The surface covered by this binder lay on a putative archaeal ribosomal RNA large subunit methyltransferase H. It took in a pair of helices, where charged side chains sat among greasy ones, and a neighboring stretch of loop.

The target sequence: MPSPARVTVGRVIVHLDGNPKDSDISSIIRRYGERVRSRGISIEISGPKRGNKNYESELSRLPGRLVLLDSTGSSISSERFAEWLNSANLDNNPTNLAVGPPDGFSDEFKESADQLISLSDLTLTHEMAAALLMEQLYRASEIIRGSSYHRN

The starting design, an 80-residue minibinder: MSEEEERRREERSEELYDRYKEELVDRLSEPLPDDVEEDQELGFRALKRNFENDLKENGASPEDVKRYVKLLREEYERRR

A model of the two together, with the target as the first chain:
């Protein structure tokens, strides 16, 4: 009775603060986004800013878990990120994974999140952080697929 | 500029290069399907620009920026 594809419990929604302006980064996000769409990962881009902190406000209203990509978060390897993604896919609640705005998240907002993670020790622009995240999500999803083949 | 200041500037640039090289190695160490070569090149170009800006913000001369960026490209080409 389930769909032909194995049903993955939960879903991961990546949030970006505005459209990327860098054409290479925009292409990276689109291309990897297409590759992971069937794997329970979607992208939501916040609308234009009006001088208020609309992004954090929007994120705080979302149902499910809130996970922030932030340099002060727990450093996580590709293998552990795959485990993280697998757990998120099995969760009955959606997981909202947000990339920081240009100036980073406020300290108060970080305290309200369910988890903070870091994928790199580098000082990355917010657009580069988004690109890295999408590549790492694709890699994590490939690791999960490989692990499924070896569980027999 | 004193010799000590020049040495510290050079050390910062070298340290930044080592960190970017390690990031690159990590990203290329695990195999991905063959059809991502273009995506990886786009990713490298973005990382390279981030590296260029980071070097400049940490005081690297234009000559050093060129030199370290070339080294990073060579490392990418060797490992991809």

The binder's first helix lay by the target's Leu119 to Leu122, and its connecting loop crossed Tyr138 and Arg139. Its second helix ran past the target's Asp24, Ile28, Arg31 and Met128. Every structure and every verdict on binding here was computed, and none was measured.

## Mutant 1: R19W

R19W yielded a binder predicted to grip the target less firmly than the starting design. Arg19, in the first helix, had donated a hydrogen bond to the backbone of the target's Asp121. Tryptophan lost that bond and only grazed the target's Leu122, so its bulk apparently bought little in return.

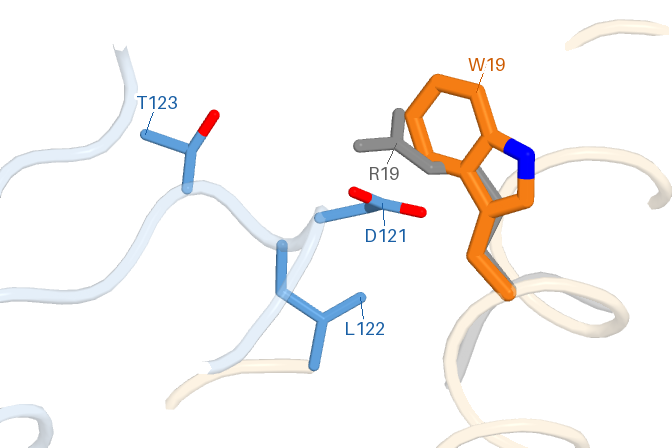
R19W beside the target's Asp121, Leu122 and Thr123, with the old side chain gray, the new one orange and target residues blue. Throughout, dashed lines are the polar contacts of just the one model drawn; the text follows the consensus of the predictions, so the two can differ.

## Mutant 2: E38K

With E38K engineered in, the target was predicted to find the binder an essentially unchanged partner. Glu38, in the second helix, had formed a salt bridge with the target's Arg31. Lysine rested against that same arginine despite their like charges, which suggested that the bridge was dispensable.

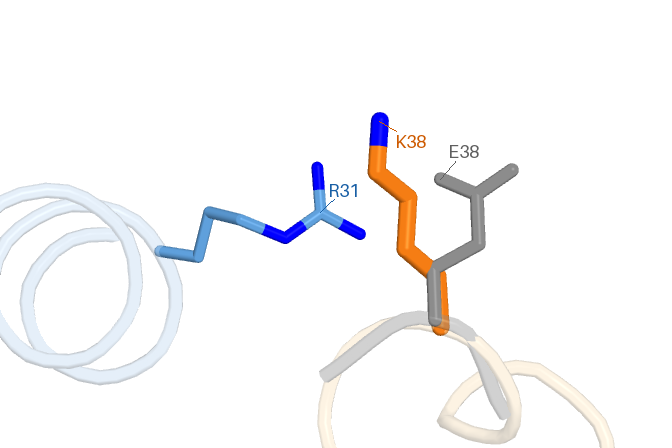
E38K beside the target's Arg31.

## Mutant 3: E30A

When it came to E30A, predicted binding stayed about where it was. Glu30, in the loop, had leaned on the target's Arg139 and made a backbone hydrogen bond with it. Alanine kept only a faint contact, while the binder's Leu32 picked up the target's Glu142, perhaps in compensation. The starting sequence remained the working design.

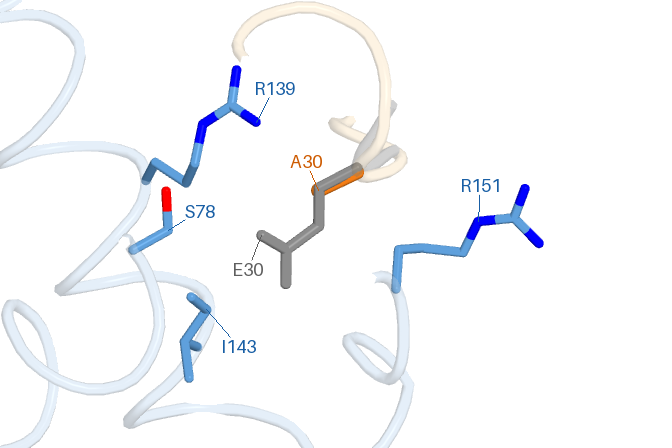
E30A with the target's Ser78, Arg139, Ile143 and Arg151.

## Mutant 4: D39I and N50H

When the binder took on D39I and N50H, the result was a predicted improvement in binding. Both sat in the second helix. Asp39 had bridged to the target's Arg31 and Arg35, whereas isoleucine nestled against Ile28, Arg31 and Tyr32. An arginine's stem is hydrocarbon, so it can welcome a greasy neighbor.

His50 kept the asparagine's hydrogen bond to the backbone of the target's Thr125 and its contacts with Leu124 and Met128, but lost the bond to Thr123. Neither replacement could be credited alone, and both entered the working design.

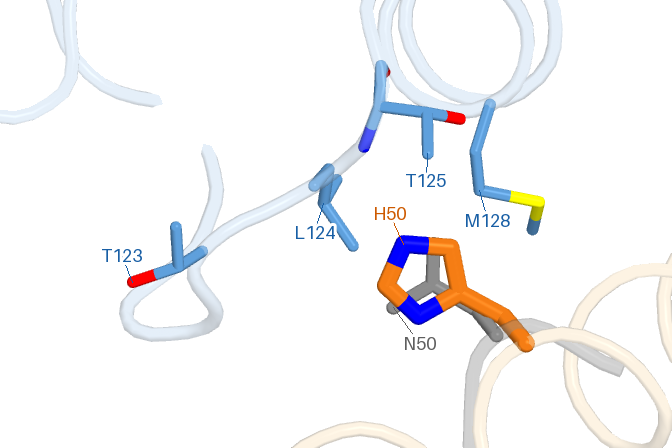
N50H with the target's Thr123, Leu124, Thr125 and Met128.

## Mutant 5: P31G and L47P

P31G with L47P seemed to hurt predicted binding badly, leaving no trustworthy placement on the target. The binder's Pro31 had only brushed the target's Arg139, while Leu47 had rested on Met128. Glycine loosens a loop and proline disrupts a helix, so either could have disturbed the binder's shape.

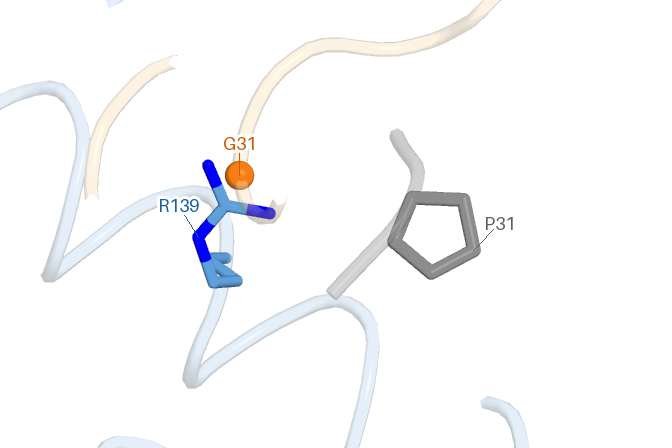
P31G near the target's Arg139, with the mutant laid onto the earlier design's pose.

## Mutant 6: E23L and D35W

The E23L and D35W mutant lost a great deal of predicted affinity. Leu23 stayed against the target's Leu122 but could not keep the glutamate's hydrogen bond to Ser120. In the loop, Asp35 had been only lightly engaged in this working design, and tryptophan spread over the target's Tyr32, Arg35 and Tyr138, hydrogen bonding to the last.

Meanwhile, the binder's Pro33, Val36 and Ala46 let go of the target's Glu142, Arg35 and Met128, respectively. The big ring may have displaced its neighbors, though the two replacements were not separated.

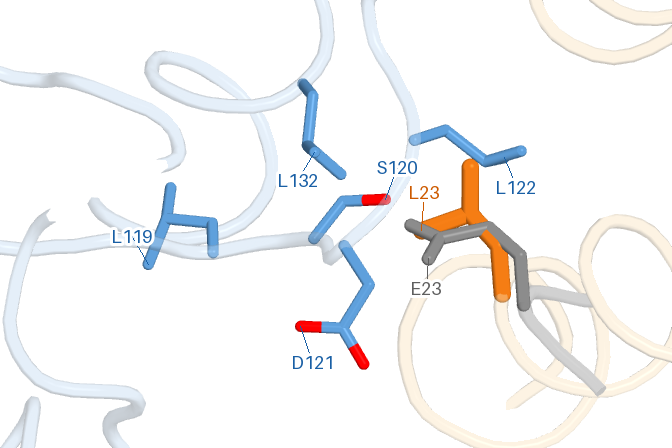
E23L with the target's Leu119, Ser120, Asp121, Leu122 and Leu132.

## Mutant 7: R19I, Y20A and E38P

R19I, Y20A and E38P yielded a binder predicted to hold on far less firmly, with no dependable pose. The replacements removed the side chains that had bonded to the target's Asp121, covered Leu122 and paired with Arg31. They also put a proline into the second helix, so there were several plausible culprits.

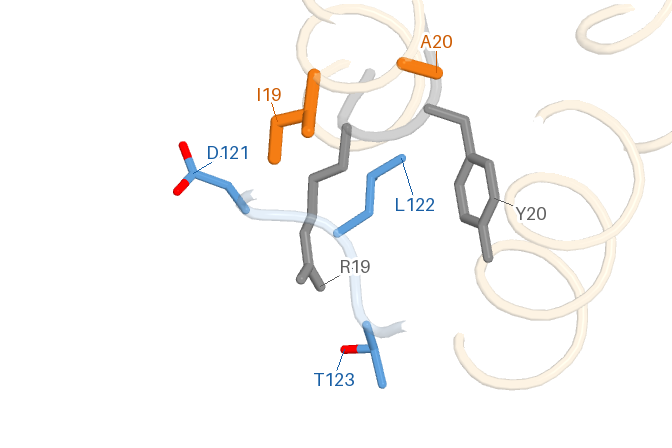
R19I and Y20A with the target's Asp121, Leu122 and Thr123.

## Mutant 8: P33D and R45Y

With P33D and R45Y built in, the target was expected to find the binder a much looser partner, and the complex could not be modelled reliably. The binder's Pro33 had sat against the target's Tyr138 and Glu142, where an aspartate might be repelled by the glutamate. Tyrosine, for its part, lacked the charge with which Arg45 had held the target's Asp24.

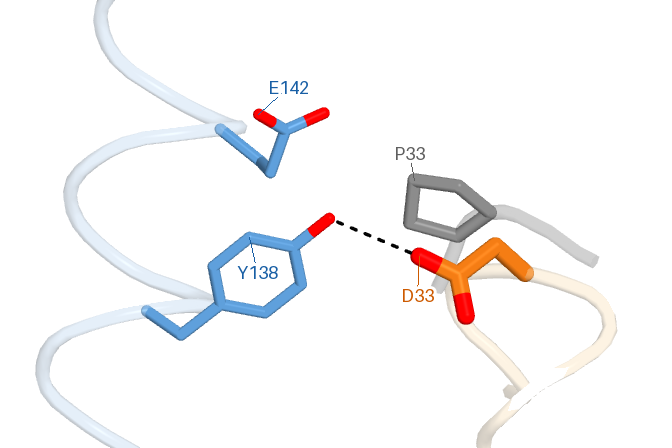
P33D with the target's Tyr138 and Glu142.

## Mutant 9: E23M

As for E23M, predicted binding got better. Methionine gave up the hydrogen bond to the target's Ser120 and kept the contact with Leu122. Nearby, the binder's Arg19 settled against Leu122 too, and Arg27 gained hydrogen bonds to the backbone of the target's Ile76 and Leu119 while losing a salt bridge to Glu135.

A flexible, uncharged side chain probably suited this leucine-lined spot and let its neighbors settle. Met23 joined the working design.

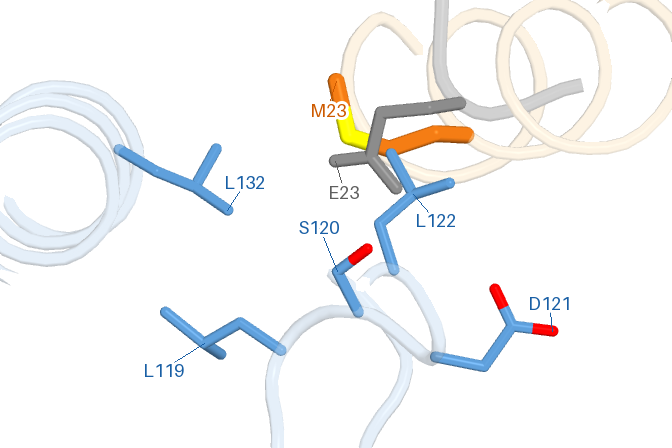
E23M with the target's Leu119, Ser120, Asp121, Leu122 and Leu132.

## Mutant 10: R45W

Once the binder took on R45W, the result was a large predicted loss of binding, with no credible pose. Arg45 had reached from the second helix to the target's Asp24, in an acidic patch shared with Asp22. Here the replacement stood alone, and like the earlier tyrosine it swapped a positive charge for a ring. Lost charge, added bulk or both may have been responsible.

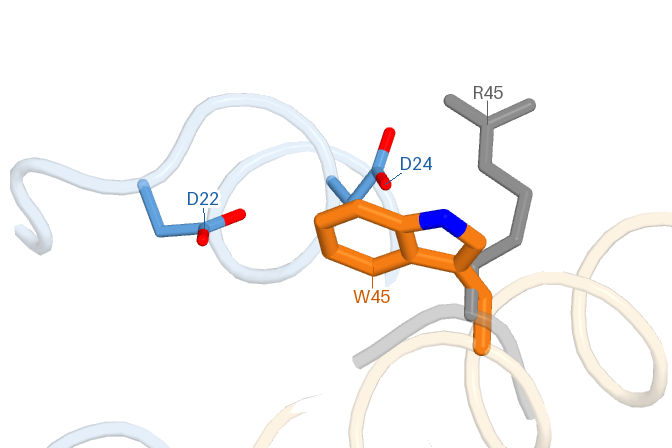
R45W near the target's Asp22 and Asp24, with the mutant laid onto the earlier design's pose.

## Mutant 11: L28E and L32W

L28E together with L32W appeared to do heavy damage to predicted binding. The binder's Leu28 had skimmed the target's Glu135 and Arg139, and glutamate found no lasting partner. Leu32 had fitted against the target's Tyr138, Arg139 and Glu142, whereas tryptophan made only glancing contacts.

The binder's Arg19 and Arg27 also lost hydrogen bonds to the target's backbone. One or both replacements seemed to have rearranged the loop and unsettled the first helix.

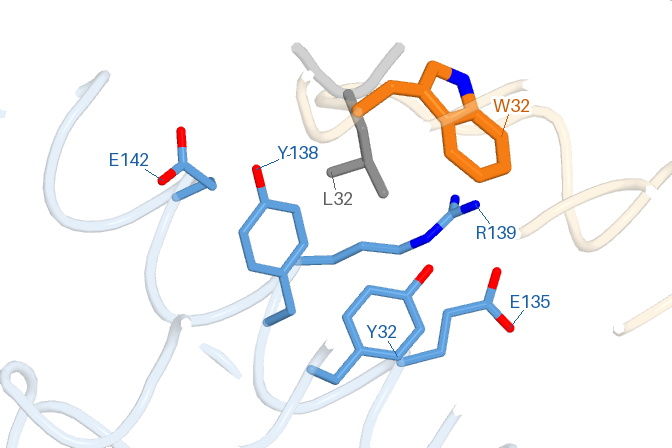
L32W with the target's Tyr32, Glu135, Tyr138, Arg139 and Glu142.

## Mutant 12: D54L

The D54L mutant roughly kept its predicted affinity. Neither side chain at this second-helix position engaged the target consistently. The binder's Leu47 did lose touch with the target's Met128, and His50 with Thr125, and the contacts did not explain why that cost so little. The working design kept Asp54.

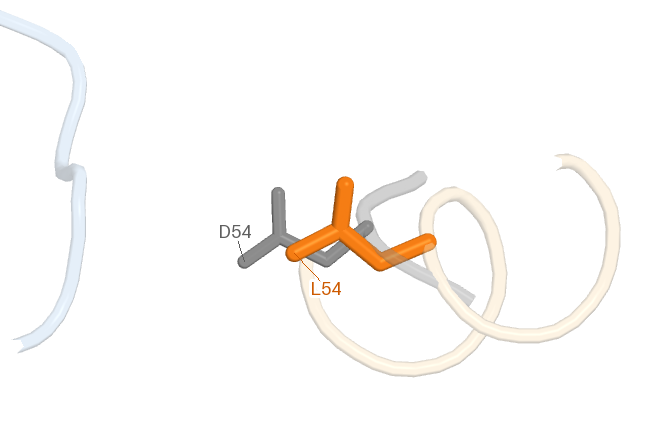
D54L, with no target residue close enough to be drawn.

## Mutant 13: R19I

R19I yielded a binder with a weaker predicted grip than the working design. Isoleucine preserved the contact with the target's Leu122 but not the hydrogen bond to Asp121, and the binder's Arg27 lost its bonds to Gln136. Tryptophan had also dropped the Asp121 bond and fared worse, which suggested that arginine's polar tip mattered here.

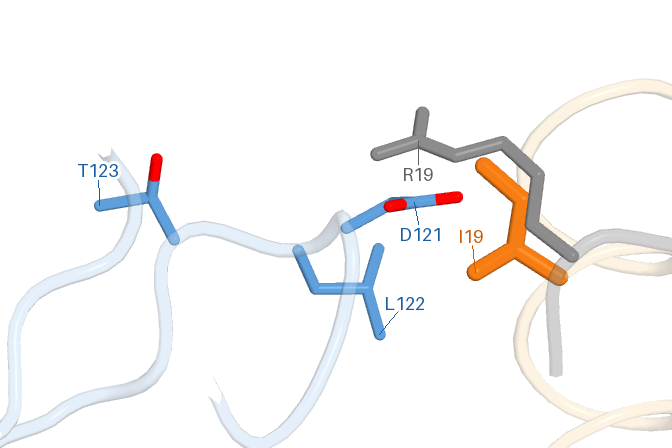
R19I with the target's Asp121, Leu122 and Thr123.

## Mutant 14: E30R and E38L

With E30R and E38L introduced, the target was predicted to find the binder a far looser partner, and no convincing complex emerged. Arg30 would have brought positive charge toward the target's Arg139, while Leu38 could not bridge to Arg31. Each glutamate had been replaced earlier at little cost, so the trouble probably lay in these particular side chains or their combination.

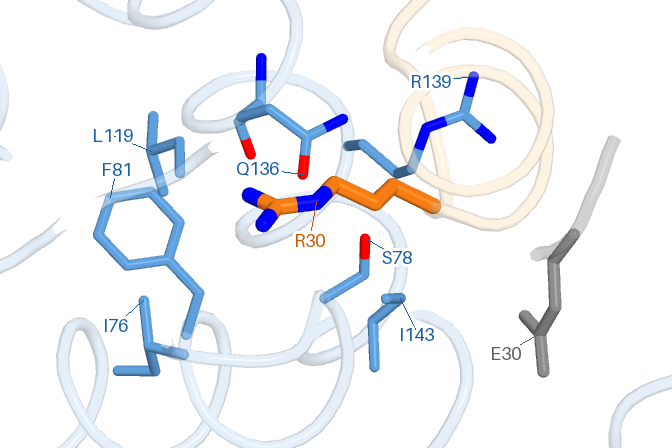
E30R near the target's Ser78, Gln136, Arg139 and Ile143, with the mutant laid onto the earlier design's pose.

## Mutant 15: S29T and D35G

When it came to S29T and D35G, predicted binding got much worse, and the binder's placement became uncertain. Ser29 had just reached the target's Ser78. In this working design, the binder's Asp35 held the target's Arg35 through a salt bridge and a backbone hydrogen bond. Glycine removed the charge and may have slackened the loop.

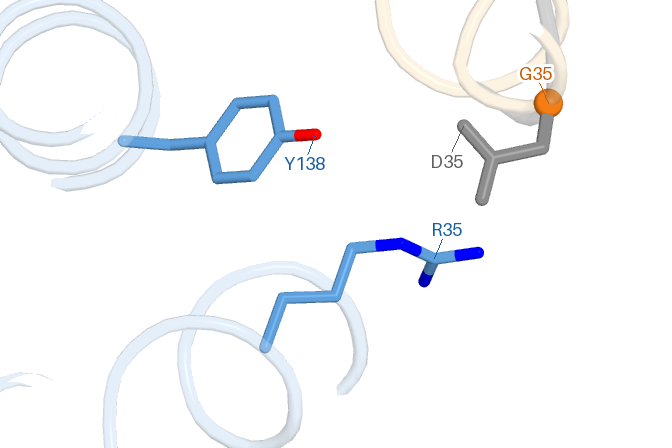
D35G near the target's Arg35 and Tyr138, with the mutant laid onto the earlier design's pose.

## Mutant 16: L28M, S29T and L42I

When the binder took on L28M, S29T and L42I, the result was stronger predicted binding. In the loop, Met28 lay against the target's Arg139, which leucine had only skimmed, and Thr29 lightly touched Ser78, Arg139 and Ile143. In the second helix, Ile42 kept the contact with the target's Ile28 and added Asp24.

These modest changes may have tightened the fit, though none was isolated, and all three entered the working design. Threonine's presence here also made D35G the likelier culprit in the previous mutant.

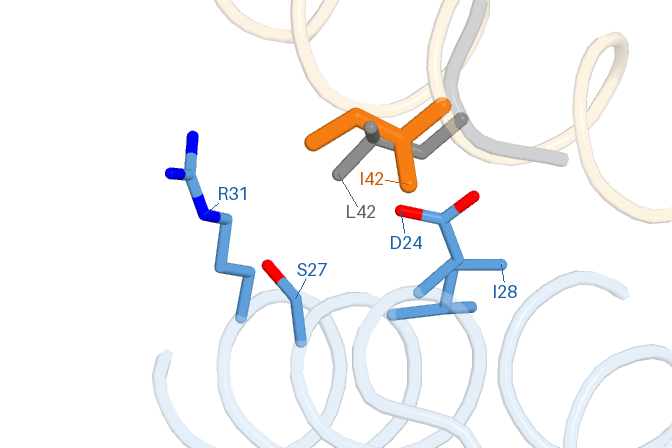
L42I with the target's Asp24, Ser27, Ile28 and Arg31.

## Mutant 17: L16N, M23Q and G43L

L16N, M23Q and G43L looked very harmful to predicted binding. Position 16 had no lasting target contact before or after. Gln23 restored a hydrogen bond to the target's Ser120 and touched Leu122 and Leu132. Leu43 pressed against the target's Ile28 and Glu135, where glycine had scarcely reached Ile28.

Yet the binder's Arg19 lost the target's Asp121 and Leu122, Met28 lost Arg139, and the binder's Glu22 came close to the like-charged Asp121. Leucine may have wedged the surfaces apart, although the other replacements could also have contributed.

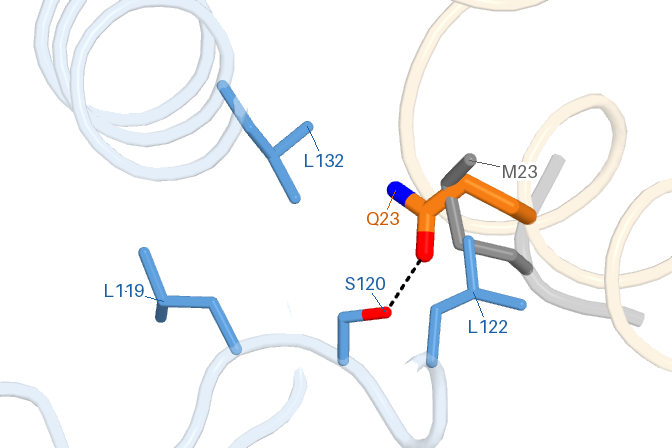
M23Q with the target's Leu119, Ser120, Leu122 and Leu132.

## Mutant 18: E38G

The E38G mutant lost much of its predicted affinity and adopted a different pose. The salt bridge to the target's Arg31 vanished, and glycine merely grazed Ile28. Since lysine had been tolerated, lost charge was an unlikely explanation by itself. More plausibly, glycine weakened the helix or left too little side chain against Arg31.

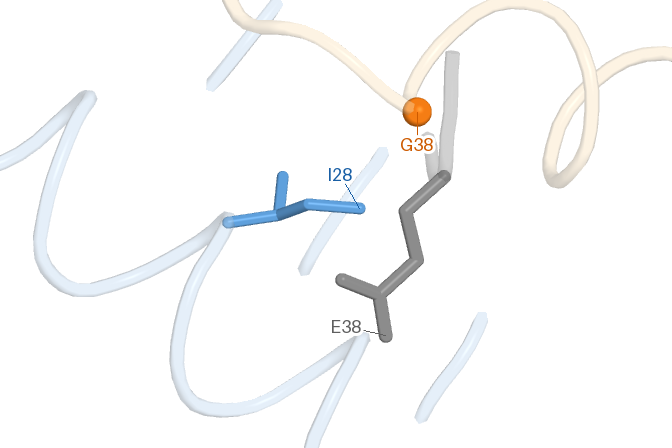
E38G near the target's Ile28, with the old binder laid onto the new pose.

## What this target wanted

The best design overall was mutant 16, carrying E23M, L28M, S29T, D39I, L42I and N50H. It had a confidently modelled interface and was predicted to bind far better than the starting design.

Its sequence: MSEEEERRREERSEELYDRYKEMLVDRMTEPLPDDVEEIQEIGFRALKRHFENDLKENGASPEDVKRYVKLLREEYERRR

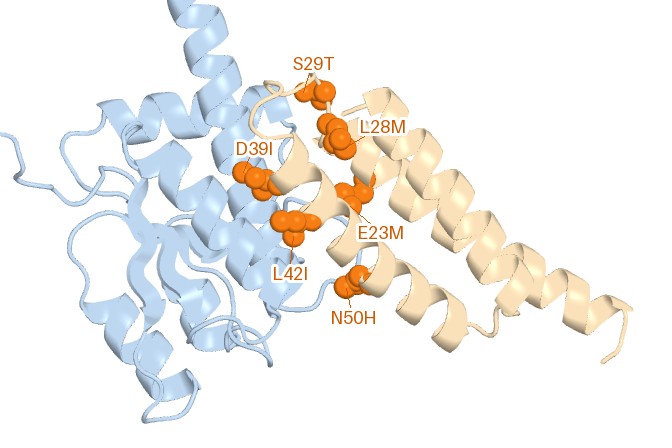
The final complex, with the target pale blue, the binder pale orange and side chains that differ from the start as orange spheres.

The predictions favored arginines at binder positions 19 and 45, the first reaching the backbone of the target's Asp121 and the second pairing with Asp24. The binder's Arg27 bonded to the target's Ile76, Ser78, Leu119, Gln136 and Arg139, and its Arg49 paired with Asp22 and Asp24, though neither arginine was ever replaced.

Between these polar anchors, the predictions favored moderately sized hydrophobic side chains. The binder's Met23 lay with Tyr20 against the target's Leu122, while Met28, Leu32, Pro33 and Val36 covered the patch around Tyr138 and Arg139. Ile39 and Ile42 spanned the target's helix from Asp24 to Arg35, and Leu47 and His50 met Met128. Of these, only Met23 was supported by a single replacement.

The binder's Asp35 seemed worth keeping opposite the target's Arg35. Position 38 accepted a long side chain of either charge, position 30 tolerated alanine, and position 54 tolerated leucine. The predictions argued against trading Arg19 or Arg45 for hydrophobic side chains, and against glycine at 38. On the weaker evidence of combined replacements, they also discouraged tryptophan or glycine in the loop, proline in the second helix and added bulk at 43.